# Nanobody variants against Darcynin

Target, the bacterial protein Darcynin: MSEQQETFPLTVFMLVKTQPEWLGFDIDTRFRLLEEHVAPILRKHRDEVGLRFYDIEFYNARVTDIWQWQARSHHAYELVVEALRETPFWDRYFAIVEILPGVENAYASNYGRTPLAA

Starting nanobody (VHH): EVKLVESGGGLVQPGGSLRLSCAASGGSFRVLSSGWYRQTPGKQRDLVADIMANGEPEYGDSVKGRFTISRDNTKNTVYLQMNSLKPEDTAVYYCARLLFVPRGGSLRIWSYWGQGTQVTVSS

Predicted structure:
Amino acid sequence: MSEQQETFPLTVFMLVKTQPEWLGFDIDTRFRLLEEHVAPILRKHRDEVGLRFYDIEFYNARVTDIWQWQARSHHAYELVVEALRETPFWDRYFAIVEILPGVENAYASNYGRTPLAA
Amino acid sequence: EVKLVESGGGLVQPGGSLRLSCAASGGSFRVLSSGWYRQTPGKQRDLVADIMANGEPEYGDSVKGRFTISRDNTKNTVYLQMNSLKPEDTAVYYCARLLFVPRGGSLRIWSYWGQGTQVTVSS
Repeated sequence: MSEQQETFPLTVFMLVKTQPEWLGFDIDTRFRLLEEHVAPILRKHRDEVGLRFYDIEFYNARVTDIWQWQARSHHAYELVVEALRETPFWDRYFAIVEILPGVENAYASNYGRTPLAA
Repeated sequence: EVKLVESGGGLVQPGGSLRLSCAASGGSFRVLSSGWYRQTPGKQRDLVADIMANGEPEYGDSVKGRFTISRDNTKNTVYLQMNSLKPEDTAVYYCARLLFVPRGGSLRIWSYWGQGTQVTVSS
């Protein structure tokens, strides 16, 4: 079996920290809130934006999670963020600590080279 | 791990009907939405129909009233009933699923796509 996903050129690492209200929810409630508030946004923008979520509280005291957004363009990412800001996930359940946009292997591609393989 | 199997495409005359199926298997996951998208050569993938976990459907404007999305959660299958087919409905139809995969205190929200099934409406 093969999972085929389109490659999006923009990666945005959104560094966030869980807040006390979120930590007080049980597991079932957390899933319902994500389904209610976040899933509709990702469904609407599925051809333009994807999300991967990393748990990093084991390695960092300032930040507990990374929300890794993959977006077709800055505009697609911005539309998702505008929608996300209307939910309790923005600065209520999670504090937005830092946002780091980047482009994978841009140095190699800007010079017409292949990235070093591991 | 998760596998999507599409079926039901084919050749049909204008005014005819087809029923597409998309079965999901493998792994542990929670389905956040399931849907159908279509693509003709040289064009972007267009929404045909999508159904959210709560059962609310959404349809593309060109198929409203003619197509019906439904699901059977016991079989992990989503269906697209296509009636009153027109030549402009000719396209490759893709099943798409948005899945939620919880892992302790973390989460992963991931989209899966089928490989597509051809629908051709021709007299």

The site spanned a helical stretch of Darcynin from F31 to R43, the following loop and strand, and part of the N-terminal tail. The nanobody's CDR1 and CDR2 faced the helical stretch and target R46, while CDR3 covered hydrophobic target residues, including L42 and F53, and reached Q5 in the tail. Residues are numbered sequentially along each chain, not by an antibody scheme.

Nothing was assayed: all structures and effects on binding are a model's predictions.

## Candidate 1: D50->S

Predicted affinity fell sharply with D50->S in CDR2, and the starting design remained the current lead. Binder D50 had packed against target R43 and formed salt bridges with both R43 and R46. With serine, the model could not place the nanobody reliably. A small, neutral side chain probably could not replace a carboxylate shared by two arginines.

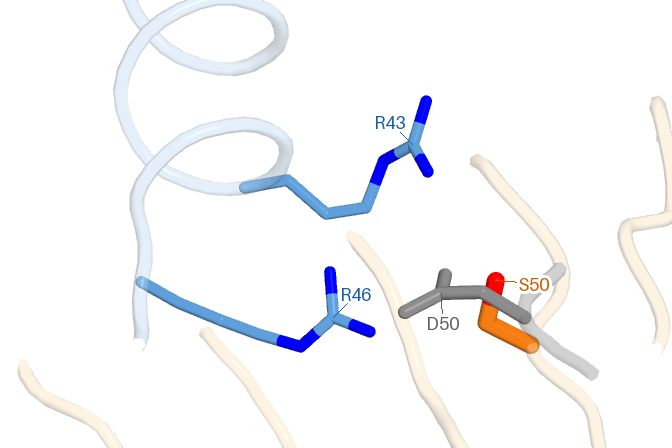
D50->S beside target R43 and R46, with the old side chain in gray, the new one in orange and target residues in blue. In every panel, a dashed line is a polar contact in that particular model; the description keeps to bonds found in a majority of the models.

## Candidate 2: Y112->V

The CDR3 mutation Y112->V underperformed in silico and was dropped. Binder Y112 had made no consistent contact with Darcynin, yet the valine variant had no dependable binding pose. Direct contacts did not explain the loss; the tyrosine may have helped support the loop's shape.

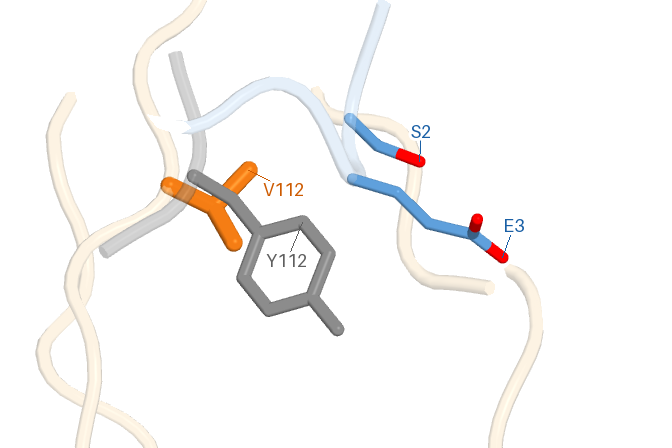
Y112->V, shown with target S2 and E3.

## Candidate 3: I109->L

I109->L in CDR3 was predicted to be tolerated, with no clear advantage, so isoleucine stayed. Binder I109 had rested against target L42. Leucine kept that contact, added packing against L51 and F53, and made a backbone-to-backbone hydrogen bond with L51. Meanwhile, binder W110 lost its contact with target Q5, which may have offset these additions.

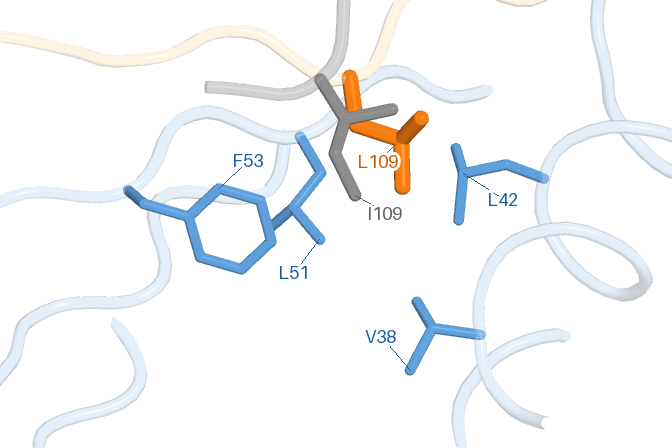
I109->L among target V38, L42, L51 and F53.

## Candidate 4: S106->T

Predicted affinity was essentially unchanged by S106->T in CDR3, which was not kept. Binder S106 had only grazed target F53, whereas threonine, with its extra methyl group, packed against target Y54. The contact between binder W110 and target Q5 again disappeared, suggesting an even trade.

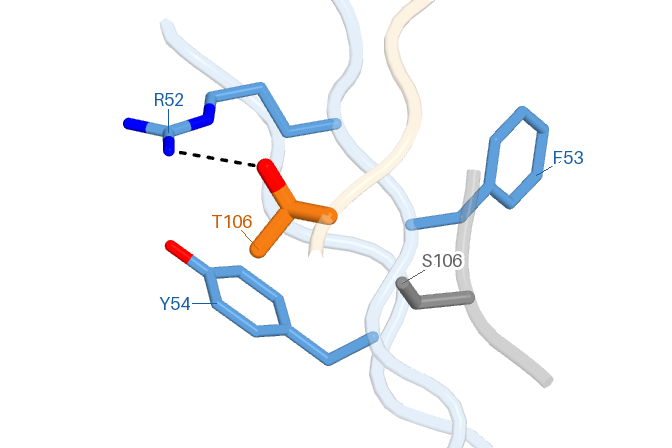
S106->T near target R52, F53 and Y54, with the old binder superimposed on the new pose.

## Candidate 5: A53->N

A53->N in CDR2 gave a predicted gain, and this candidate became the current lead. Binder A53 had scarcely reached target E35. Asparagine, longer and able to donate hydrogen bonds through its amide, formed one with that glutamate, a plausible source of the gain.

Elsewhere, binder M52 picked up target A39 and binder W110 picked up target F8, while binder F100 lost its packing against target L34.

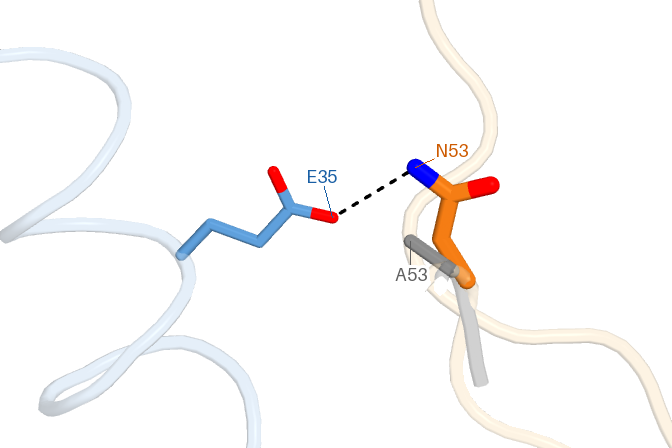
A53->N next to target E35.

## Candidate 6: M52->Y

The modelled interaction got weaker with M52->Y in CDR2, so methionine was retained. Binder M52 had lain across target A39, P40 and R43, but tyrosine kept only R43. The rigid ring probably followed the helical surface less closely than flexible methionine. A new hydrogen bond from binder S111 to the backbone of target R46 apparently did not compensate.

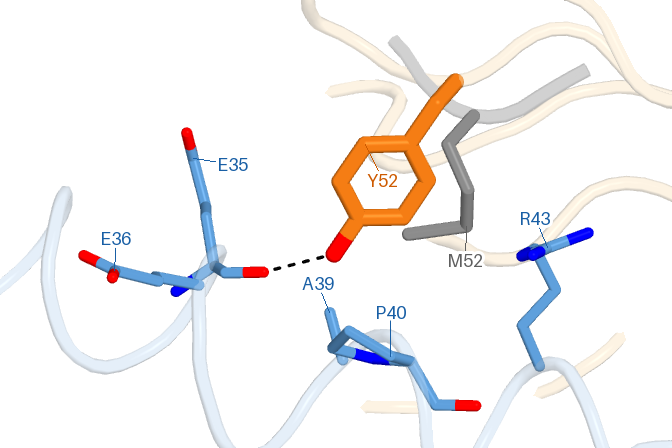
M52->Y with target E35, E36, A39, P40 and R43.

## Candidate 7: N53->S

N53->S brought a predicted loss, and the current lead kept asparagine. The hydrogen bond to target E35 gave way to a marginal contact. Binder M52 also lost target A39, and binder F100 regained target L34, much as with the original alanine. Polarity alone seemed insufficient here, since serine was probably too short to engage the glutamate.

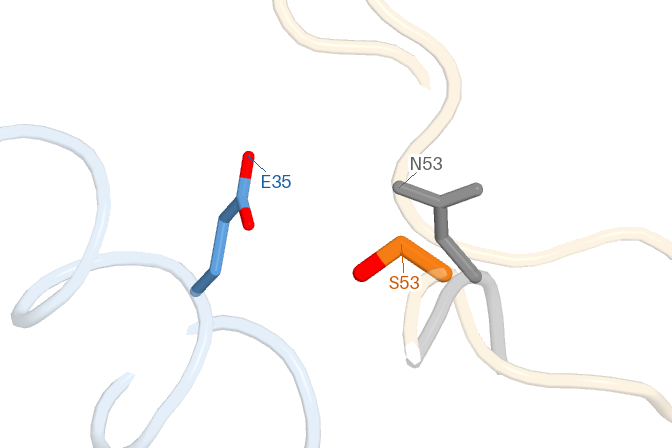
N53->S next to target E35.

## Candidate 8: R108->A

R108->A in CDR3 performed on a par with the current lead in silico and was not adopted. Both arginine and alanine packed against target R52, although binder W110 lost target Q5 in the variant. The long, positive side chain appeared to offer little net benefit beside another arginine.

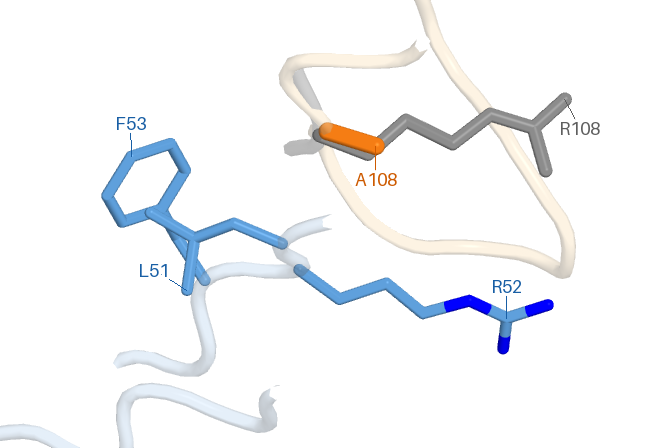
R108->A beside target L51, R52 and F53.

## Candidate 9: R108->E

Predicted affinity rose sharply with R108->E, which joined A53->N in the current lead. Glutamate preserved the packing against target R52, added a salt bridge to it and hydrogen-bonded to target Q5. Because alanine had made little difference, the gain probably came from these new interactions more than from simply removing a positive charge.

The target's tail also became more engaged. Binder framework R45 formed a salt bridge with target E6, binder W110 hydrogen-bonded to the E6 backbone, and binder Y112 packed against target Q5.

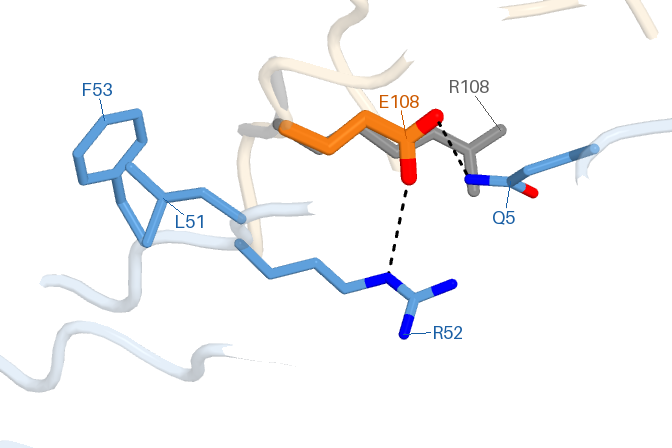
R108->E with target Q5, L51, R52 and F53.

## Candidate 10: I109->F

I109->F was predicted to be severely damaging and was discarded. In the current lead, binder I109 packed against target L42 and F53 and shared a backbone hydrogen bond with L51. Phenylalanine kept all of these and also reached target L34, V38 and A39, but binder N53 lost its hydrogen bond to target E35. The bulky ring may have shifted the nanobody against the helical face, at a cost that outweighed the extra contacts.

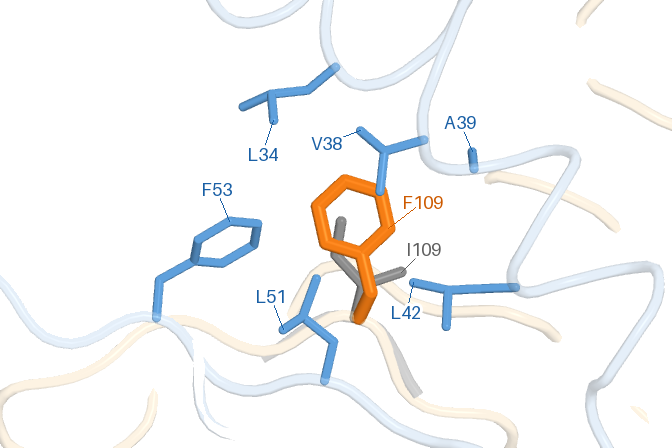
I109->F among target L34, V38, A39, L42, L51 and F53.

## Candidate 11: I109->V

With I109->V, predicted affinity fell, and isoleucine again stayed. Valine retained the packing against target L42 and F53 and the backbone bond to L51, so the contact pattern offered no explanation. Being one carbon smaller, it may have filled the space less completely. Together with the leucine and phenylalanine results, this suggested a preference for a medium-sized aliphatic side chain.

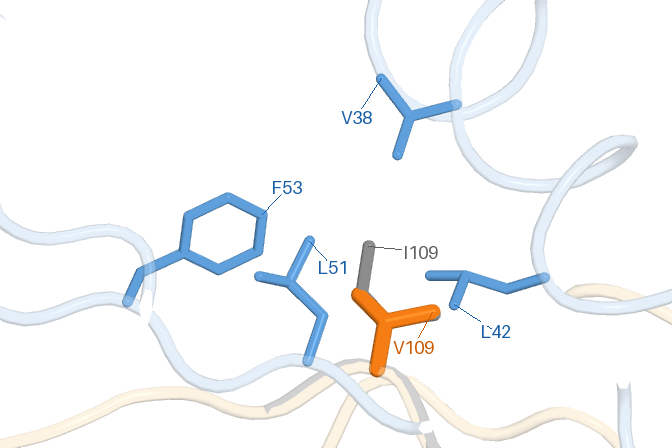
I109->V among target V38, L42, L51 and F53.

## Candidate 12: W110->L

A large predicted loss followed W110->L in CDR3, and the mutation was rejected. Binder W110 had packed against target Q5, F8, G50, L51, R52 and Q70 and hydrogen-bonded to the backbone of E6. Leucine, smaller and lacking a side-chain donor, held only Q5 and G50.

The salt bridge from binder R45 to target E6 and the hydrogen bond from binder E108 to target Q5 also vanished. The broad indole probably helped hold the target's tail beside its strands.

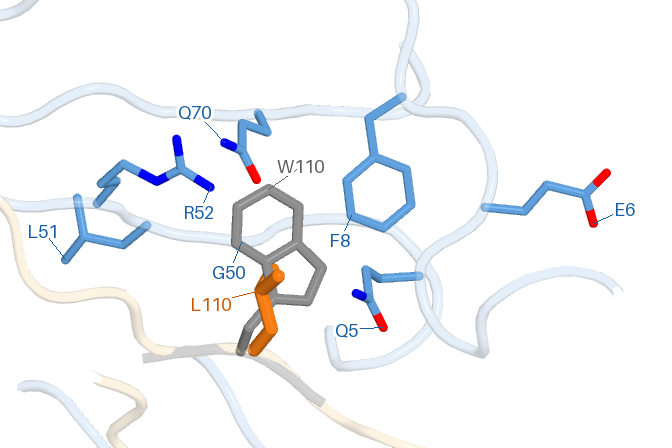
W110->L with target Q5, E6, F8, G50, L51, R52 and Q70.

## Candidate 13: L107->S

L107->S in CDR3 outperformed the current lead in silico and was carried forward. Leucine and serine both packed against target F53 and paired with it through a backbone hydrogen bond. The differences lay elsewhere: binder R30, F100 and I109 gained packing against target F31, F53 and L34, respectively. The smaller side chain may have let these residues settle closer to the hydrophobic patch.

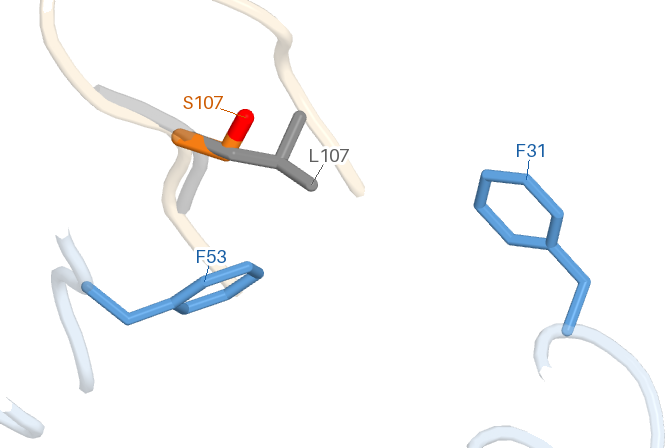
L107->S near target F31 and F53.

## Candidate 14: S106->D

The modelled interaction was about as strong with S106->D as without it, so serine remained. Binder S106 now packed against target R52 and Y54; aspartate kept Y54 and formed a salt bridge with R52. That arginine was already paired with binder E108, so a second carboxylate may have added too little to outweigh the cost of shedding water.

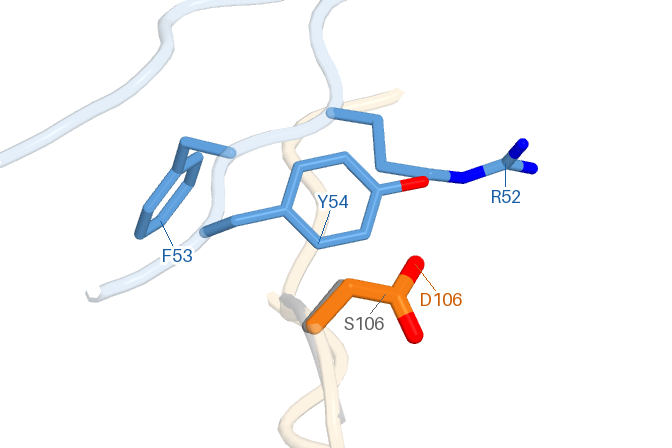
S106->D beside target R52, F53 and Y54.

## Candidate 15: Y112->K

Y112->K was predicted to be damaging and was not retained. By this stage binder Y112 lay against target S2, Q4 and Q5, whereas lysine found no lasting partner. Binder R45 and W110 also lost their polar links to target E6, and binder E108 lost its hydrogen bond to target Q5. As valine had also underperformed in silico, the aromatic ring probably supported the local structure as well as providing a surface for the tail.

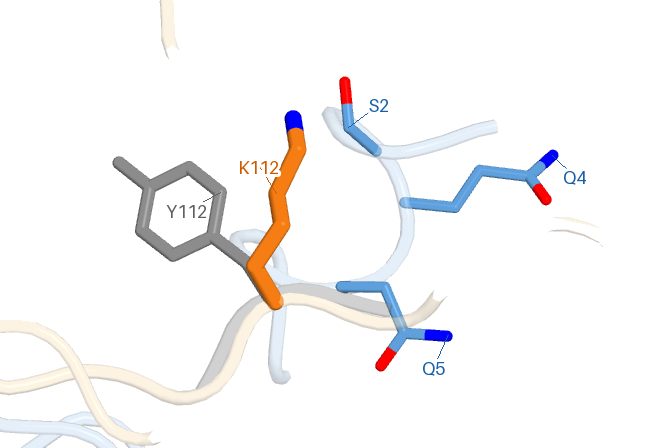
Y112->K with target S2, Q4 and Q5.

## Final design

The best design was candidate 13, carrying A53->N/L107->S/R108->E, with a large predicted gain over the start and a confidently modelled interface.

Final sequence: EVKLVESGGGLVQPGGSLRLSCAASGGSFRVLSSGWYRQTPGKQRDLVADIMNNGEPEYGDSVKGRFTISRDNTKNTVYLQMNSLKPEDTAVYYCARLLFVPRGGSSEIWSYWGQGTQVTVSS

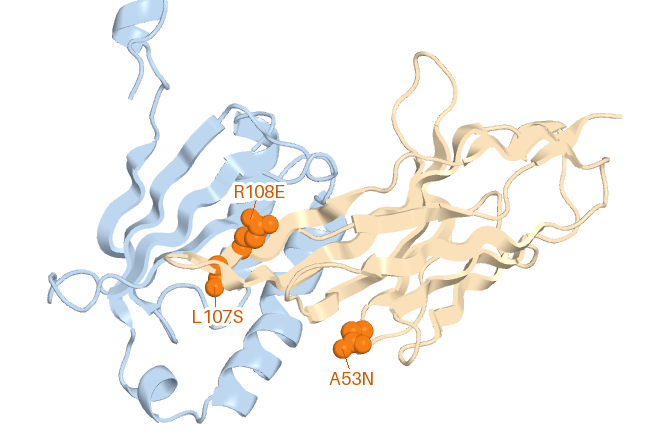
The final complex, with Darcynin in pale blue, the nanobody in pale orange and side chains that differ from the start as orange spheres.

## What Darcynin wants from a binder

On the helical side, the predictions favored an acidic residue at binder position 50 to pair with target R43 and R46. They also favored flexible methionine at binder 52 and asparagine, a donor long enough to reach target E35, at binder 53. Binder Y37, E58, L98 and F100 contacted this side too but were never varied.

Along the target's strand, the predictions favored a CDR3 that hydrogen-bonded to the backbone of target L51 and F53. Its preferred side chains were a small serine at 107, glutamate at 108 opposite target R52, a medium aliphatic residue at 109, tryptophan at 110 to span strand and tail, and tyrosine at 112.

The largest predicted losses came from replacing binder D50 with serine, shrinking W110 or putting an aromatic ring at 109. The predictions also argued against tyrosine at binder 52, serine at 53, valine at 109, and valine or lysine at 112. Position 106 accepted threonine or aspartate without predicted benefit, showing that a new contact, even a salt bridge, has to be judged with the rest of the interface.